# Reshaping a nanobody against an aminopeptidase P family domain

The starting design was a nanobody set against an aminopeptidase P family N-terminal domain-containing protein from Hyphomicrobiales. All structures and binding outcomes here are computer predictions rather than measurements.

Target: MTQPPPFPPPFPVDEYCSRLAALRIIMAERQINLLIVDQFEHMVYFSGYRSTAATYQALLIPLDQQPVAVIRALDAPIFAEKSWFADHVAYADNENPIKVVTETIKARGF

Starting nanobody: QVQLQESGGGLVQAGGSLRLSCAASGSSISGDLAGWYRQAPGKQREFVAISHEDRTVYAGSVKGRFTISRDNAKNTVYLQMNSLEPEDTAVYYCNVLDSEYAYWGQGTQVTVSA

The predicted pose of the binder on its target:
């Protein structure tokens, strides 16, 4: 990348890959195929994205696929800037974010 | 401190096989979490396989075709890749995580031609 943002990302991509690898070993041990991460500090830990939204946002972390975030549409540009992974589903303010999560889980085959 | 060197990449036709090696030096990697990742041009790095003790996890796209393994006597991690497809074309990186640090190799190119 040619220029970092005004606040550099907390950690390089390699660090987030390692955090996910450790998590996936624990998920496999406990027979968990999908982890939904919706606490702000945990979302930062696994993605680098700090949510400031008043509405529900989450990371969906499947055992054997790439993660995807469910993000408020107005915050999607910030997610794209701060997160080491890009895949997300944006919801409009008139949508129910819980329904978007459940629909995303079904659509991605989680 | 651990240093990792990947080898075994190259050009192979679809349906073929390759075995990647990741030789570690500096310290034993026995007991550490080890993994393989790949990155195709213009795409984000994605995990391929990870292993710790008796646990393995494979990305769904490679399950059944790729196998991660270790040889602790050689301090080396392997990735056996069978039934290769053009979509497997990428730079492949190995990674080792101990309790404090993640170590990465420089990568080895795998190219699968139709």
């Amino acid at each position: 990348m040619t220029q970092p943002p005004p606040f550099p990302p907390p950690f390089p991509v390699d660090e987030y890959c390692s955090r996910l690898a450790a998590l996936r070993i624990i998920m496999a041990e406990r027979q968990i195929n999908l982890l939904i991460v919706d606490q702000f500090e945990h979302m930062v830990y696994f993605s680098g994205y700090r949510s400031t939204a008043a509405t529900y946002q989450a990371l969906l972390i499947p055992l054997d696929q790439q993660p995807v975030a469910v993000i408020r549409a107005l915050d999607a540009p910030i997610f794209a800037e701060k997160s080491w992974f890009a895949d997300h589903v944006a919801y409009a303010d008139n949508e129910n974010p819980i329904k978007v999560v459940t629909e995303t889980i079904k659509a991605r085959g989680f | 401190q651990v240093q990792l060197q990947e080898s075994g990449g190259g050009l192979v036709q679809a349906g073929g096989s390759l075995r990647l090696s990741c030789a570690a030096s500096g310290s034993s990697i026995s007991g550490d979490l080890a993994g393989w990742y790949r990155q195709a041009p213009g795409k984000q790095r994605e995990f391929v396989a990870i292993s710790h003790e008796d646990r393995t996890v494979y990305a769904g796209s490679v399950k059944g075709r790729f196998t991660i393994s270790r040889d602790n006597a050689k301090n080396t991690v392997y990735l056996q890749m069978n039934s290769l497809e053009p979509e497997d074309t990428a730079v492949y990186y190995c990674n080792v995580l101990d309790s404090e640090y993640a170590y990465w190799g420089q990568g080895t190119q795998v190219t699968v031609s139709a």

Numbering runs sequentially along each chain, without an antibody scheme. The binder's CDR loops covered a helical stretch of the target from Ser18 to Glu29, including a hydrophobic patch of Ala21, Ala22 and Ile25. Its framework reached target Asp14 and Cys17 and the loops around Asp64 and Ala86. Each mutant was built from and compared with the reference, the best design up to that point.

## 1. Position 33

Leucine 33 to phenylalanine enlarged a CDR1 residue resting on target Ala21, Ala22 and Ile25. The mutant was predicted to bind worse. The ring kept those partners, but binder Arg45 lost its salt bridge to target Asp14, so the bulk may have shifted the nanobody.

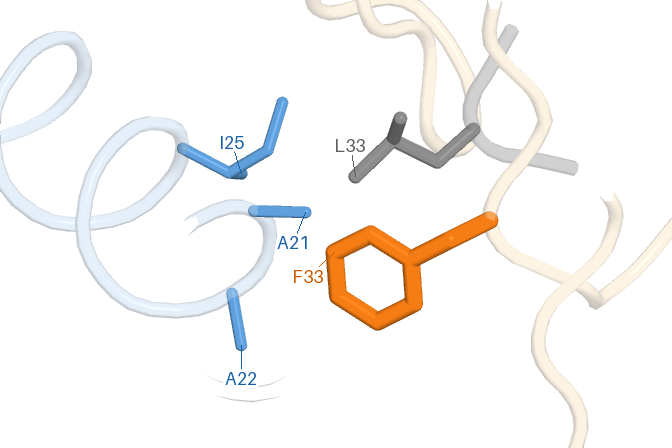
Leucine 33 (gray) to phenylalanine (orange) is shown with target Ala21, Ala22 and Ile25 (blue). The close-ups each come from a single predicted structure, whose polar contacts are dashed; the text counts only contacts that most of the models share.

## 2. Positions 58, 95 and 97

Tyrosine 58 to histidine in CDR2 joined asparagine 95 to lysine and leucine 97 to threonine in CDR3. Tyr58 had grazed target Asp64, while Asn95 skimmed target Ser18 and Leu97 pressed against it. This was a far poorer predicted binder. It could not be placed reliably, leaving no contacts to explain why.

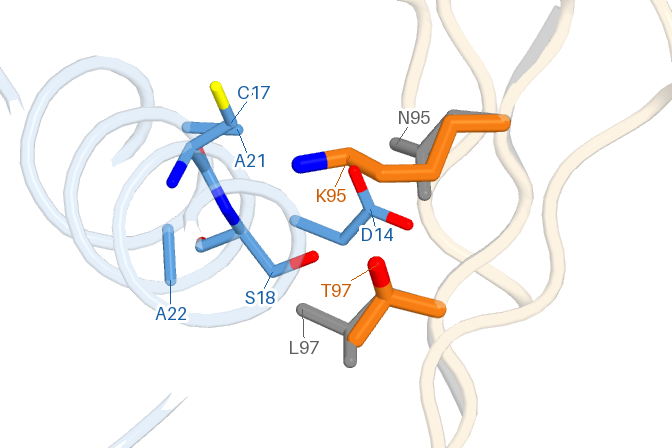
Leucine 97 to threonine and asparagine 95 to lysine are overlaid on the earlier pose near target Ser18.

## 3. Positions 50, 58 and 102

The swaps were isoleucine 50 to proline, tyrosine 58 to leucine and alanine 102 to leucine. In CDR2, Ile50 had covered target Ala21, Arg24 and Ile25; Tyr58 and CDR3's Ala102 only brushed target Asp64 and Ser18, respectively. The combination was predicted to be severely damaging. No dependable pose emerged, though proline, lacking a backbone NH, may have disturbed the strand.

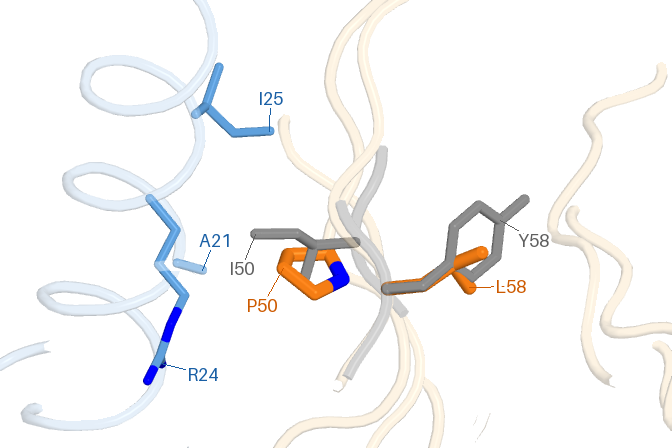
Isoleucine 50 to proline and tyrosine 58 to leucine appear with target Ala21, Arg24 and Ile25.

## 4. Positions 55, 58 and 59

CDR2 received arginine 55 to glycine, tyrosine 58 to arginine and alanine 59 to lysine. Arg55 had leaned on target Ile25 and Glu29, and the others grazed target Asp64. The mutant was predicted to bind much worse. Its placement was too uncertain to reveal a cause.

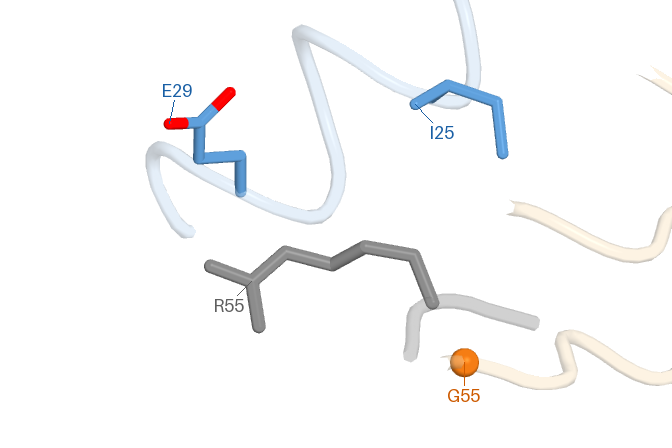
Arginine 55 to glycine is overlaid on the earlier pose beside target Ile25 and Glu29.

## 5. Positions 50, 58 and 59

Isoleucine 50 to valine shortened the residue on target Ala21, Arg24 and Ile25, alongside tyrosine 58 to leucine and alanine 59 to glycine at the edge of target Asp64. The result was a poorer predicted binder. Val50 no longer reached Arg24, and binder Phe47 came off Asp64. Smaller side chains probably loosened the fit, although no swap was isolated.

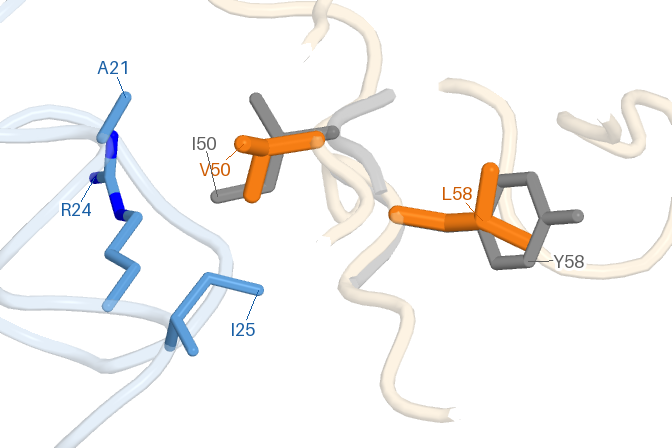
Isoleucine 50 to valine and tyrosine 58 to leucine appear with target Ala21, Arg24 and Ile25.

## 6. Position 55

Arginine 55 to tyrosine replaced the CDR2 residue lying against target Ile25 and Glu29. The swap was predicted to be advantageous, and this mutant became the reference. Tyr55 rested on Glu29. Since arginine had formed no salt bridge there, a neutral, less flexible side chain may have been cheaper to hold in place.

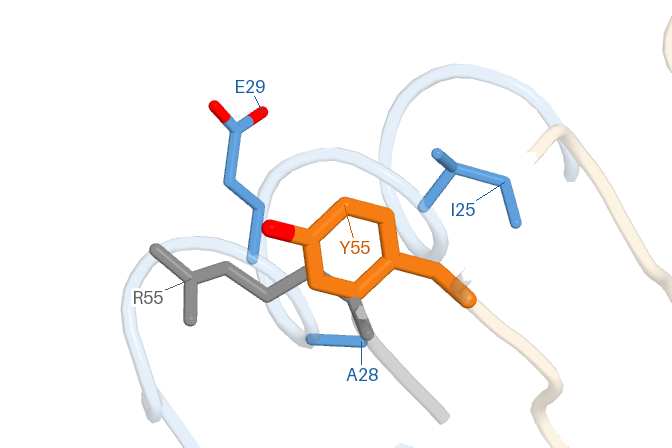
Arginine 55 to tyrosine is shown beside target Ile25, Ala28 and Glu29.

## 7. Positions 59, 97 and 99

Alanine 59 to histidine came with leucine 97 to phenylalanine and serine 99 to tyrosine. Ala59 had skimmed target Asp64, Leu97 sat on target Ser18, and CDR3's Ser99 had no lasting partner. This was a better predicted binder, and all three swaps entered the reference.

His59 and binder Phe47 now met target Gln65, Phe97 stayed on Ser18, and Tyr99 brushed target Ala22. Binder Arg45 regained a backbone hydrogen bond to target Gln66. A closer fit to this loop may have outweighed the loss of binder Tyr37's hydrogen bond to target Cys17 and binder Ile50's contact with target Arg24.

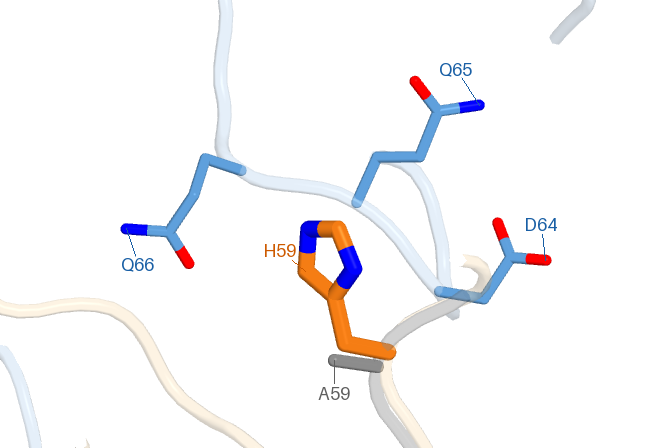
Alanine 59 to histidine is shown with target Asp64, Gln65 and Gln66.

## 8. Position 97

Phenylalanine 97 to glutamine put an amide where the ring had met target Ser18. The swap was predicted to be tolerated, without gain, so the reference stood. Gln97 hydrogen-bonded to Ser18's side chain and backbone, but binder Leu33 and Tyr55 slipped off target Ala22 and Ile25, respectively. Polar gains and packing losses plausibly cancelled.

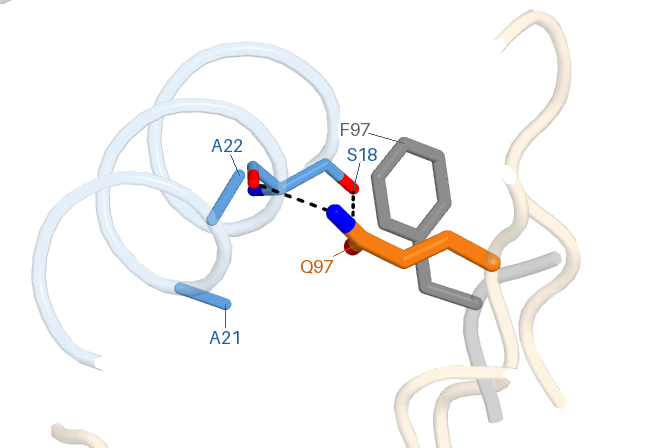
Phenylalanine 97 to glutamine appears with target Ser18, Ala21 and Ala22.

## 9. Position 58

Tyrosine 58 to phenylalanine removed the hydroxyl from a residue grazing target Asp64. Predicted binding was about the same, and the reference was kept. The contact stayed marginal, suggesting that the hydroxyl contributed little.

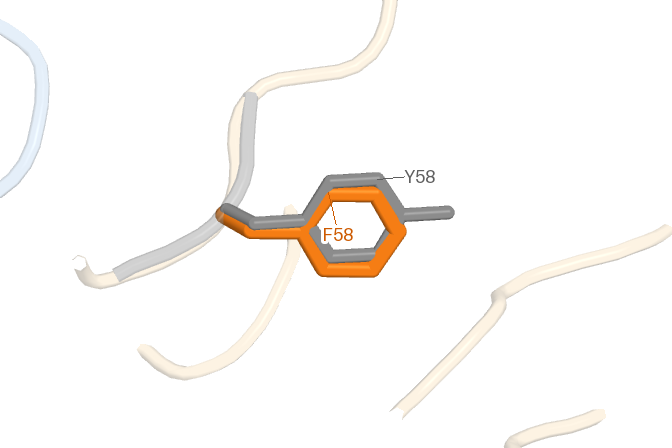
Tyrosine 58 to phenylalanine is shown with no target residue near enough to draw.

## 10. Position 51

Serine 51 to arginine added length and charge to a CDR2 residue just brushing target Ile25. The mutant was predicted to bind about equally well and was not carried forward. Arginine also scarcely reached Ile25, so its side chain probably lay outside the interface.

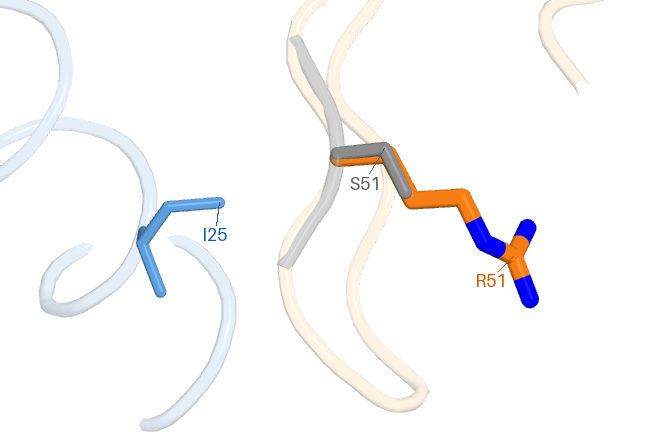
Serine 51 to arginine is shown near target Ile25.

## 11. Positions 50, 55 and 58

This mutant combined isoleucine 50 to valine, tyrosine 55 to phenylalanine and tyrosine 58 to asparagine. Ile50 had touched target Ala21 and Ile25, Tyr55 target Ile25 and Glu29, and Tyr58, faintly, target Asp64. It was a much poorer predicted binder. Phe55 kept its partners, but Val50 lost Ile25. Thinner hydrophobic cover may have mattered, as may removing the ring at 58.

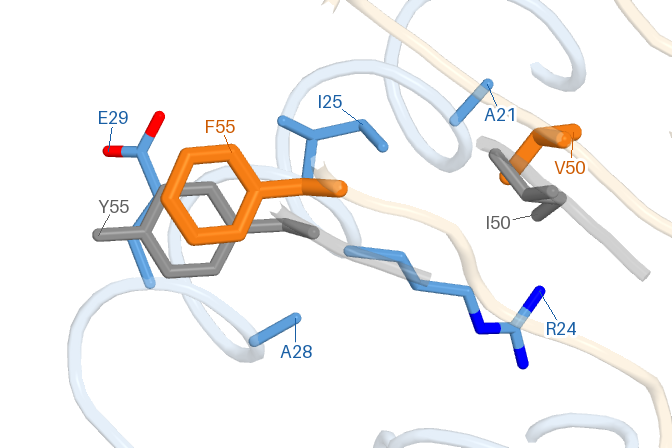
Tyrosine 55 to phenylalanine and isoleucine 50 to valine appear with target Ala21, Ile25 and Glu29.

## 12. Positions 58, 59 and 99

Tyrosine 58 to phenylalanine accompanied histidine 59 to aspartate and tyrosine 99 to aspartate. His59 had rested on target Gln65, while the tyrosines skimmed target Asp64 and Ala22. Together they were predicted to be highly damaging.

Asp59 only grazed the target loop, Asp99 had no steady partner, and binder Arg45 and Phe47 lost their holds on target Gln66 and Gln65. Because Phe58 alone was tolerated, the aspartates were the likelier cause, perhaps through repulsion between Asp59 and target Asp64.

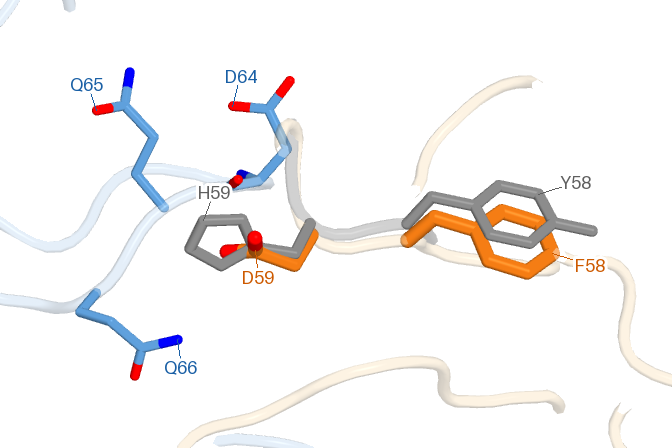
Histidine 59 to aspartate and tyrosine 58 to phenylalanine appear with target Asp64, Gln65 and Gln66.

## 13. Position 51

Serine 51 to valine made a residue on the fringe of target Ile25 hydrophobic. The swap was predicted to be neutral, leaving the reference unchanged. Valine made no firmer contact, again suggesting a peripheral position.

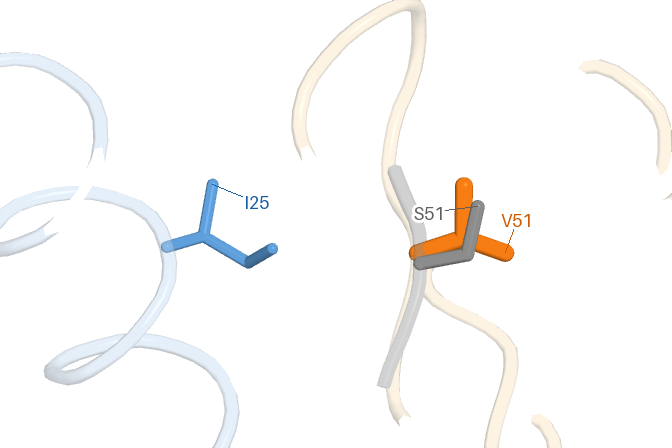
Serine 51 to valine is shown near target Ile25.

## 14. Positions 33, 55 and 101

Leucine 33 to phenylalanine was combined with tyrosine 55 to threonine and tyrosine 101 to glycine. Leu33 had covered target Ala21, Ala22 and Ile25, Tyr55 met target Ile25 and Glu29, and CDR3's Tyr101 had no stable target contact. The mutant was predicted to bind better and became the reference.

Thr55 kept both partners and added a hydrogen bond to Glu29. Phe33 gave up Ala21, which binder Phe97 took over, while binder Ile50 reached target Arg24 and binder Val57 reached Ile25. Phe33 alone had been unfavorable in the starting design, so either its new neighbors accommodated it or the other swaps outweighed its cost.

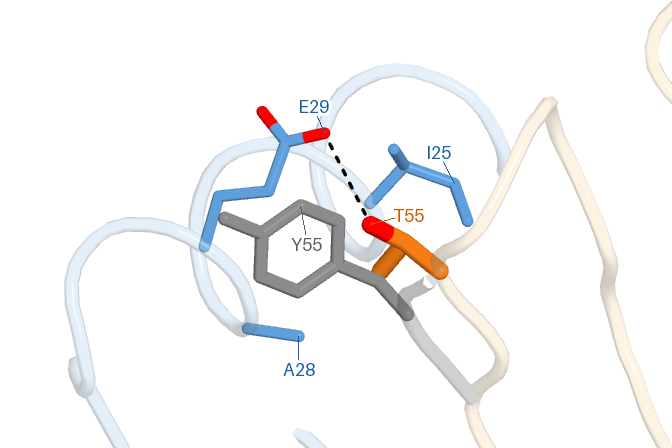
Tyrosine 55 to threonine is shown beside target Ile25, Ala28 and Glu29.

## 15. Positions 33, 55 and 97

The swaps were phenylalanine 33 to valine, threonine 55 to arginine and phenylalanine 97 to leucine. The rings had together spanned target Ser18, Ala21, Ala22 and Ile25, and Thr55 had touched Ile25 and hydrogen-bonded to target Glu29. A far poorer predicted binder resulted. Arg55 formed a salt bridge with Glu29 but left Ile25; Val33 kept only Ile25, and Leu97 only Ser18. The charge pair apparently could not repay the lost hydrophobic packing.

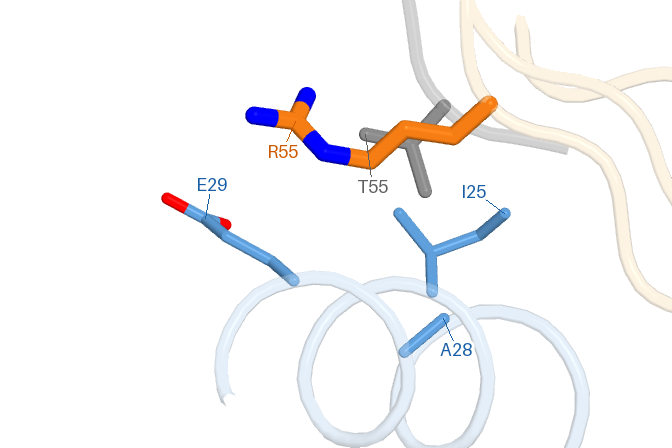
Threonine 55 to arginine is shown beside target Ile25, Ala28 and Glu29.

## 16. Positions 33, 51 and 97

Phenylalanine 33 to asparagine joined serine 51 to threonine and phenylalanine 97 to proline. Phe33 had lain on target Ala22 and Ile25, Ser51 grazed Ile25, and Phe97 covered target Ser18, Ala21 and Ala22. The mutant was predicted to bind worse. Asn33 merely brushed the alanines, Pro97 lost Ala22, and Thr51 stayed peripheral. Uncovering the hydrophobic patch was again a likely cause.

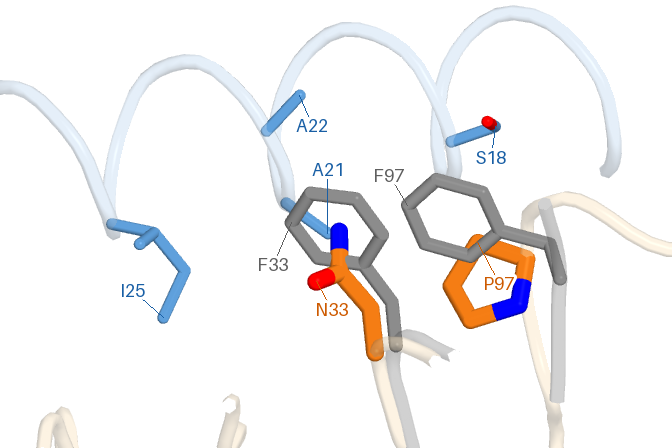
Phenylalanine 97 to proline and phenylalanine 33 to asparagine appear with target Ser18, Ala21, Ala22 and Ile25.

## What the predictions favor

The best design was mutant 14, a far better predicted binder than the start, with a confidently modelled interface. It carried Phe33, Thr55, His59, Phe97, Tyr99 and Gly101.

Final nanobody: QVQLQESGGGLVQAGGSLRLSCAASGSSISGDFAGWYRQAPGKQREFVAISHEDTTVYHGSVKGRFTISRDNAKNTVYLQMNSLEPEDTAVYYCNVFDYEGAYWGQGTQVTVSA

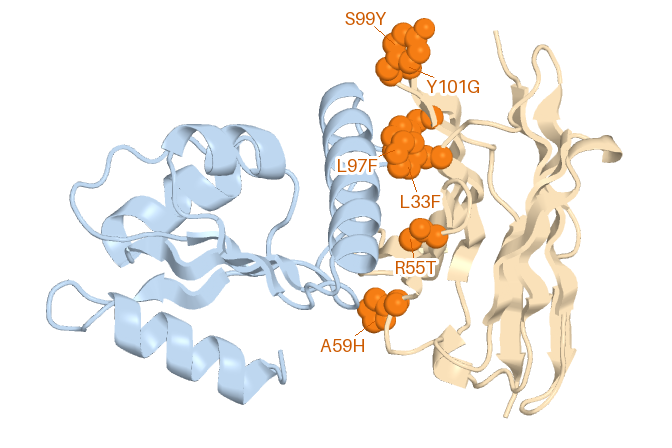
The final complex shows the target in pale blue, the binder in pale orange and the changed side chains as orange spheres.

The predictions favor broad hydrophobic cover over target Ala21, Ala22 and Ile25, supplied here by binder Ile50 with Phe33 and Phe97 together. At binder position 55 they favor a neutral side chain such as threonine, which can touch target Ile25 while hydrogen-bonding to Glu29. Binder Phe47, His59 and the Gly60 backbone held the target's Asp64 to Gln66 loop, and binder Tyr37 and Trp104 sat on target Cys17.

Binder position 51 was permissive, and 58 accepted phenylalanine, whereas every mutant with neither tyrosine nor phenylalanine there was predicted to bind worse. The predictions also argue against valine or proline at 50, aspartates at 59 and 99, and shrinking 33 and 97 together. These warnings come from combined swaps, so each residue's share remains uncertain.